# Mutations in a nanobody designed against a YdhG-like protein

The target was a YdhG-like domain-containing protein from Bacteroidota.

Target sequence: MGNVEDFISQLENDQKEIMLYFHELLAHQLELEDRIRFKIPFYYHKSWVCYLNPIKKNAVELAFLFGQELSNQQGLLEANGRKQVAGIRFSKVEEIPVDLVYEVIQEALMLDEMKYNKRKSKSP

Starting nanobody, numbered sequentially: EVQLVESGGGLVQPGGSLTLSCAASGSTFGDYDFAWYRQAPGKKRELVAGILRSGVAIYMDSVKGRFTISRDNAKNSVYLQMNSLRAEDTAVYYCTAEKFVRGGPYDPEYWGQGTLVTVSS

Co-folded model of the target and the binder:
Amino acid sequence: MGNVEDFISQLENDQKEIMLYFHELLAHQLELEDRIRFKIPFYYHKSWVCYLNPIKKNAVELAFLFGQELSNQQGLLEANGRKQVAGIRFSKVEEIPVDLVYEVIQEALMLDEMKYNKRKSKSP
Amino acid sequence: EVQLVESGGGLVQPGGSLTLSCAASGSTFGDYDFAWYRQAPGKKRELVAGILRSGVAIYMDSVKGRFTISRDNAKNSVYLQMNSLRAEDTAVYYCTAEKFVRGGPYDPEYWGQGTLVTVSS
């Protein structure tokens, strides 16, 4: 019932623009499965990888469920008191450092694949 | 087919703490993701925190650093530790459960009855 595109259509201004950018990247270019979970868009590869969280009325966080296991070589990820999740907050679409964010997303997909393969090998 | 029963609500002073509990029964606990929602008088129901079956926790900004969600699969229970409580945290808190099956049919969302938290001096 909760279509991610319908969710984004109800946002306004910079939040909508940021969400549209990431949805196009995650769902259409990278072909991740998208679903509304906990009232926000989540993205699935072999398991749940990341979500887009609108913050108040002026920002969006791209959050990675196992973000604290990522290298953070780009210096973009912030835990903000969380134990597993880390994310990147944006206030305007032109603030998105697209090449660096893409690297973070690719690392997260690689981590997801590694965790999937580990689960597969637990039983001979 | 999942039944959820919240407990632990009550009256507390600003700056105080409470732990909410949610006991789940009826189906395999480990297959579910859980969340806490709250609804203050005259306001829309809002997400507070969620916890995936993997154990990963998700928090709304208003509660980050103050609230901790956890789950104990052995006790079929979900908890919300609430610290540094404020008047704006006053609400009825609801436990919810949802099961995601990739490519599967509709997964119903289950709700508890709610437990009242009042933060007042």

Binding was never measured, and all structures and outcomes are computational predictions.

## Trial 1: V56E+F100M+V101W

Binder V56, in CDR2, lay against target L65, F66 and Q84, with a backbone hydrogen bond to Q84. In CDR3, F100 rested on target R35, Y44 and W48, and V101 grazed R35. Predicted binding suffered with these mutations, and the starting design was kept. The variant could not be placed reliably. Adding charge beside hydrophobic residues or losing the aromatic ring may have contributed.

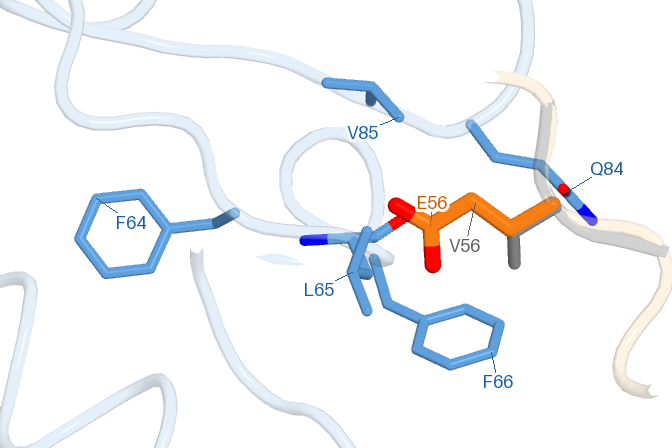
V56E overlaid on the earlier pose near target L65, F66 and Q84, with the old side chain gray, the new one orange and target residues blue. Each close-up shows one of several predicted models, with close polar atoms joined by dashes; the text counts only contacts that most of the models share.

## Trial 2: G104S

Binder G104, in CDR3, had no consistent contact with the target. Compared with the starting design, G104S was predicted to give a better binder, and it was carried forward. S104 formed a backbone hydrogen bond to target R35, which also gained a salt bridge from binder D107. Binder D33 and L52 picked up contacts with target F38 and W48, respectively. Being less flexible than glycine, serine may have steadied the loop beside R35.

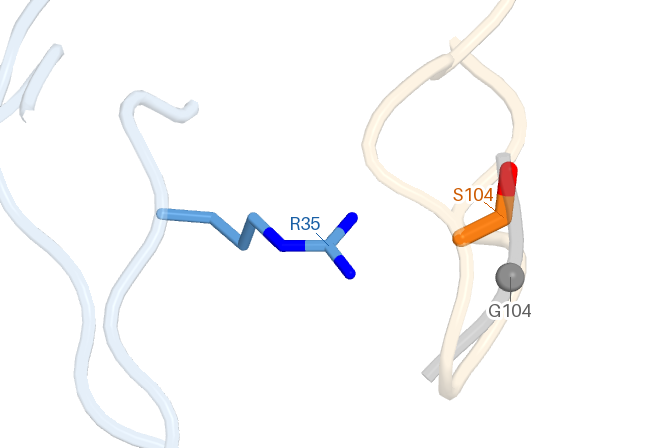
G104S beside target R35, with the old binder overlaid on the new pose.

## Trial 3: L52P+V101I+S104A

Binder L52, in CDR2, touched target F38, W48 and L65, while V101 and S104 made backbone hydrogen bonds to target R35. After these mutations, computed affinity was much lower than for the best design so far. No dependable pose emerged. Proline may have distorted CDR2, although its effect was not isolated.

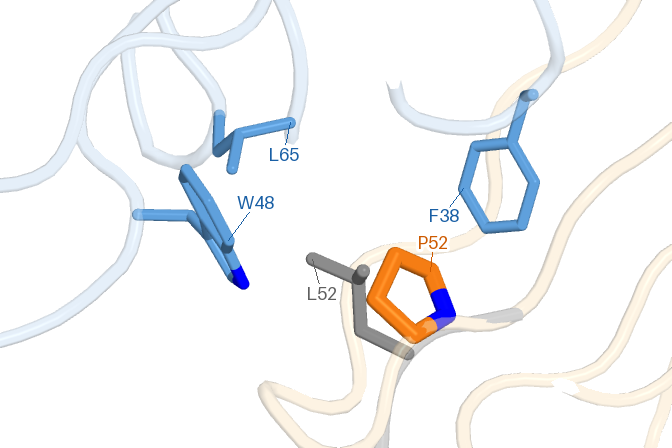
L52P overlaid on the earlier pose near target F38, W48 and L65.

## Trial 4: F100N+V101Q+D107E

All three CDR3 residues engaged target R35. Binder F100 also covered target Y44 and W48, and D107 formed a further salt bridge with target R37. With these substitutions, the modelled association deteriorated sharply, and they were discarded. The binding geometry was uncertain, but a small polar asparagine would plausibly be a poor replacement for a ring among aromatic neighbors.

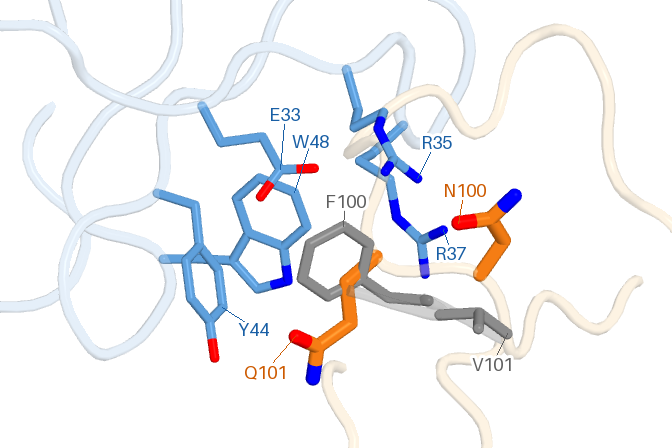
F100N+V101Q overlaid on the earlier pose near target R35, Y44 and W48.

## Trial 5: F100Y+V101T+D107I

The same binder positions, clustered around target R35, were changed again. According to the model, this set probably impaired recognition, and it was not retained. The pose remained unresolved. Keeping an aromatic ring may explain why the loss was milder than in trial 4, though isoleucine could not supply the salt bridges of binder D107.

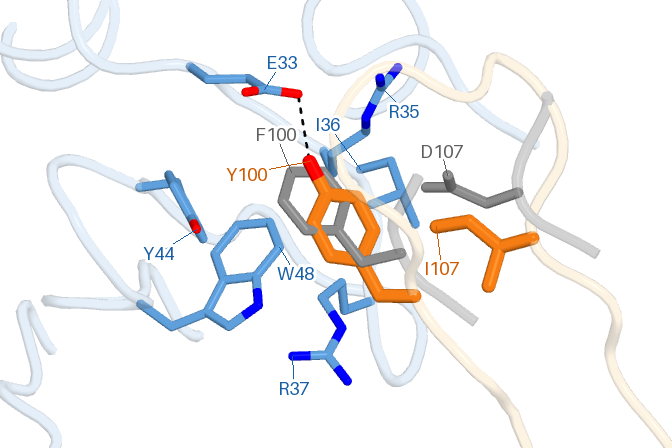
F100Y+D107I near target R35, R37, Y44 and W48.

## Trial 6: A35P+F100P+G103D

Binder A35, in CDR1, contacted target F38, F100 sat on target R35, Y44 and W48, and G103 brushed target E33 and R35. Binding was predicted to suffer greatly, leaving the G104S variant as the best design so far. No trustworthy contacts were obtained. The prolines may have strained the backbone, and aspartate may have repelled target E33.

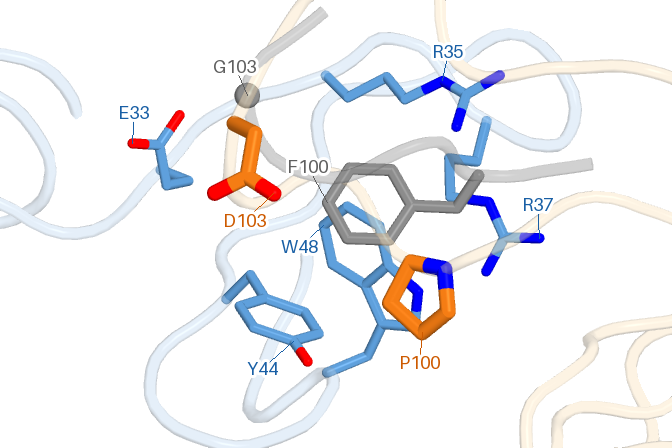
F100P+G103D near target E33, R35, Y44 and W48.

## Trial 7: A57F

Binder A57, in CDR2, only skimmed target Q84 and V85. Against the best design so far, A57F was predicted to make a far poorer binder and was dropped. The model found no convincing placement, suggesting that this position had little room for a bulky ring.

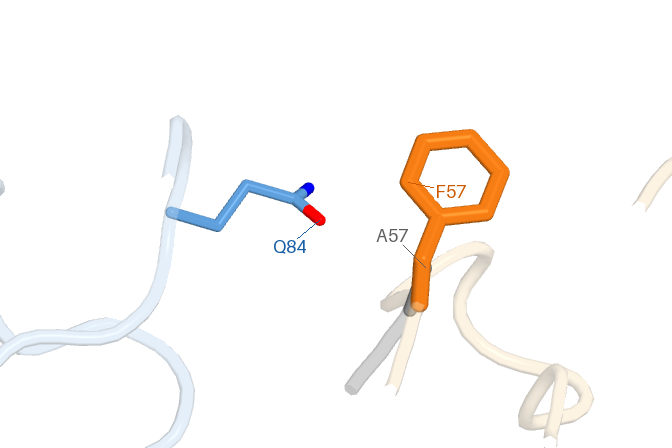
A57F beside target Q84.

## Trial 8: T28S+R53K+S54N

Binder T28 in CDR1 and R53 and S54 in CDR2 all lacked stable target contacts. After these mutations, predicted affinity was higher, and all three joined G104S. N54 made marginal contact with target F66, while S28 and K53 still had no regular partner. So small a change in contacts did not explain the gain.

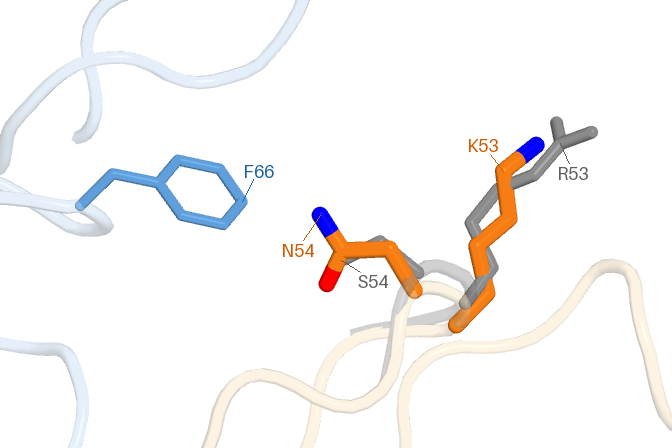
R53K+S54N with target F66.

## Trial 9: Y32L

Binder Y32, in CDR1, made no persistent target contact. With Y32L, the modelled association appeared to weaken, so tyrosine was kept. Leucine did not engage the target either. The cause may have been indirect, such as poorer support for the binding loops.

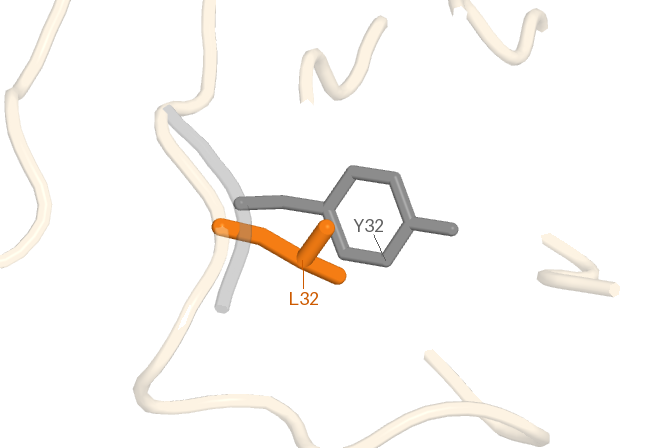
Y32L, with no target residue close enough to be drawn.

## Trial 10: V56I+E98Y+P105E

Binder V56 rested on target L65 and F66. In CDR3, E98 formed a salt bridge with target R37, and P105 lightly touched target N3. The model indicated that this combination probably impaired recognition severely, and it was set aside. The variant had no well-defined pose. Replacing the acid paired with target R37 was a plausible cause, though crowding at binder position 56 was also possible.

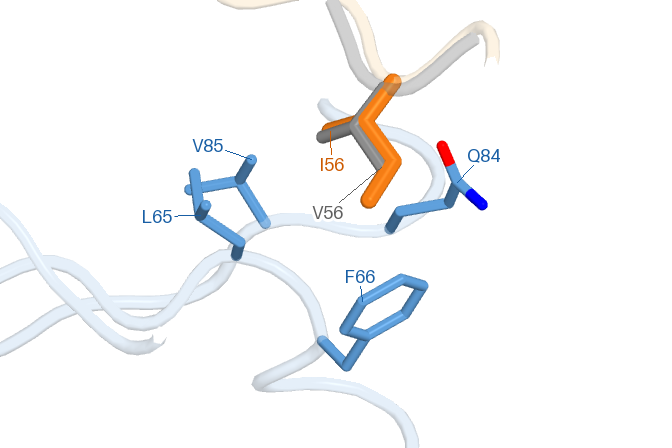
V56I overlaid on the earlier pose near target L65, F66, Q84 and V85.

## Trial 11: R102V

Binder R102, in CDR3, formed a salt bridge with target E33 and leaned on Y44. Computed binding suffered with R102V, and arginine was retained. Valine preserved the Y44 contact but lost the salt bridge. The backbone hydrogen bond from binder V101 to target R35 also disappeared, as did a salt bridge from binder D61 to target R89. Nonpolar contact alone seemed insufficient here.

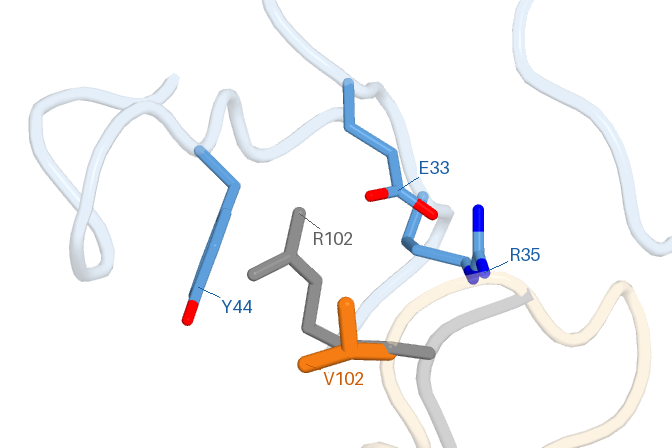
R102V near target E33, R35 and Y44.

## Trial 12: N54V

Binder N54 just reached target F66. Relative to the best design so far, N54V was predicted to yield a poorer binder and was rejected. Valine sat more fully against F66, and binder K64 no longer lay near the like charges of target R82 and R89. These apparently favorable changes left the loss unexplained.

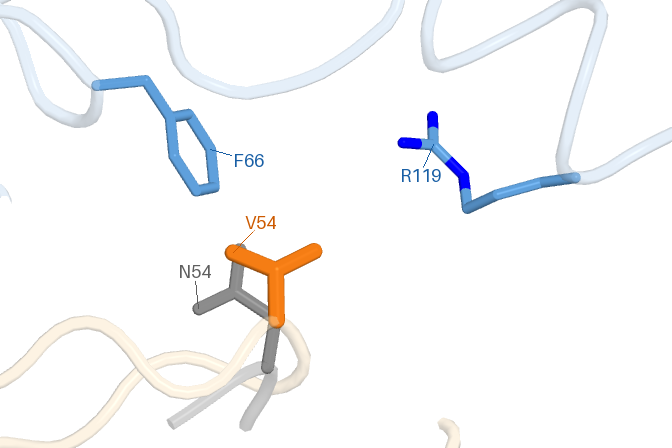
N54V near target F66 and R119.

## Trial 13: L52V+K99L+P105E

Binder L52 contacted target F38, W48 and L65, while K99 and P105 in CDR3 grazed target R37 and N3, respectively. After these mutations, expected affinity was much higher, and all three were carried forward.

V52 kept target F38 and W48 and exchanged L65 for F42. L99 still only grazed target R37, and E105 had no stable partner. Binder D33 settled against target R37 and W48, hydrogen bonding to the latter. Contacts from binder D33, Y37 and V56 to target F38, K39 and F66, respectively, were lost. The shorter valine may have allowed a closer fit to the aromatic patch, but no mutation was tested alone.

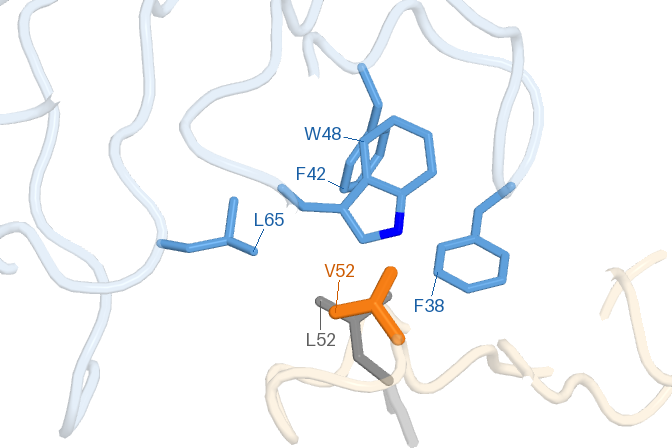
L52V near target F38, F42, W48 and L65.

## Trial 14: R102V+S104Q+D107Y

Binder R102 engaged target E33, Y44 and the H45 backbone. S104 now only brushed target R35, while D107 formed salt bridges with target R35 and R37. With these mutations, the predicted association deteriorated greatly, and none was kept.

Of its target partners, V102 retained only Y44. Q104 grazed target R35, and Y107 lay against it and formed a hydrogen bond. Binder V56 regained target F66, but the packing of binder D33 and V52 against target W48 and F42 was lost, along with a hydrogen bond from binder N54 to target S47. Removal of the CDR3 charge pairs probably contributed.

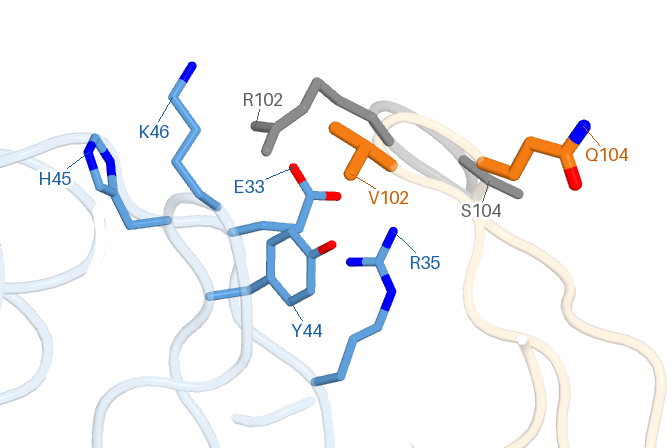
R102V+S104Q near target E33, R35, Y44 and H45.

## Trial 15: D33E+A35L+R102K

Binder D33 formed a salt bridge with target R37 and a hydrogen bond with W48. Binder A35 touched target F38, and R102 paired with target E33. In the model, this set probably impaired recognition substantially, and it was discarded. No reliable complex was obtained. Since every charge was preserved, side-chain size and shape probably mattered.

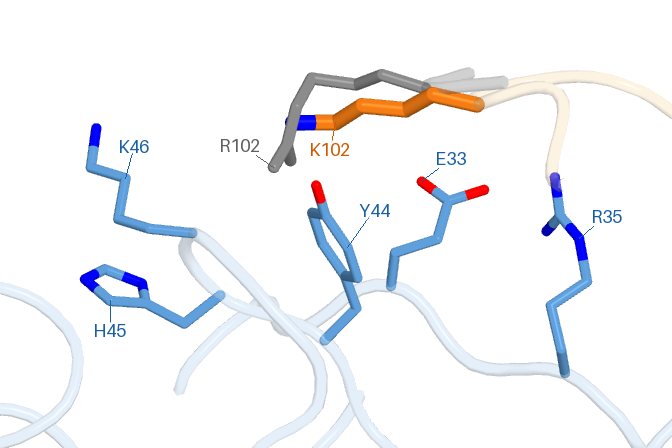
R102K near target E33, Y44 and H45.

## Final design and interface preferences

The best design overall came from trial 13 and carried T28S+L52V+R53K+S54N+K99L+G104S+P105E. It was predicted to bind far better than the starting nanobody, with a confidently modelled interface.

Final sequence: EVQLVESGGGLVQPGGSLTLSCAASGSSFGDYDFAWYRQAPGKKRELVAGIVKNGVAIYMDSVKGRFTISRDNAKNSVYLQMNSLRAEDTAVYYCTAELFVRGSEYDPEYWGQGTLVTVSS

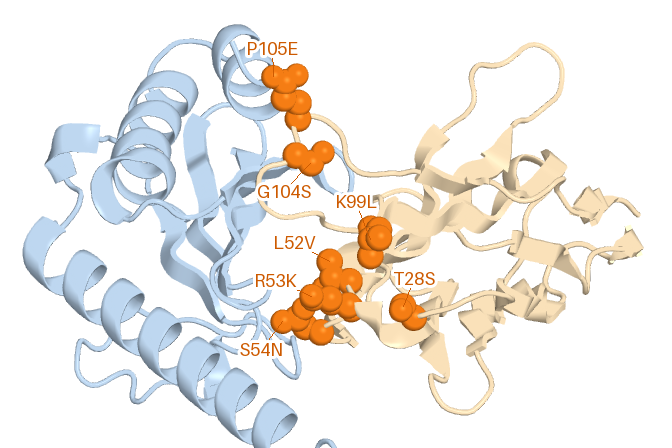
The final complex, with the target pale blue, the binder pale orange and side chains differing from the start shown as orange spheres.

The predictions favored aliphatic side chains around target F38, supplied by binder A35, L47, V52 and I58, and an aromatic F100 against target Y44 and W48. Binder V56 covered target L65, Q84 and V85. Nearby, polar binder residues K53 and N54 hydrogen bonded to target Y44 and S47, respectively.

They also favored complementary charges along the target strand bearing E33, R35 and R37. Binder D33, E98 and D107 paired with its arginines, and binder R102 with its glutamate, supported by backbone hydrogen bonds from V101 and G103. Serine was preferred to glycine at binder position 104.

Single mutations argued against a bulky ring at binder position 57, valine at 54 or 102, and leucine at 32. Combined mutations suggested, less directly, avoiding new prolines at the interface, replacement of F100 and removal of the acids facing the target's arginines.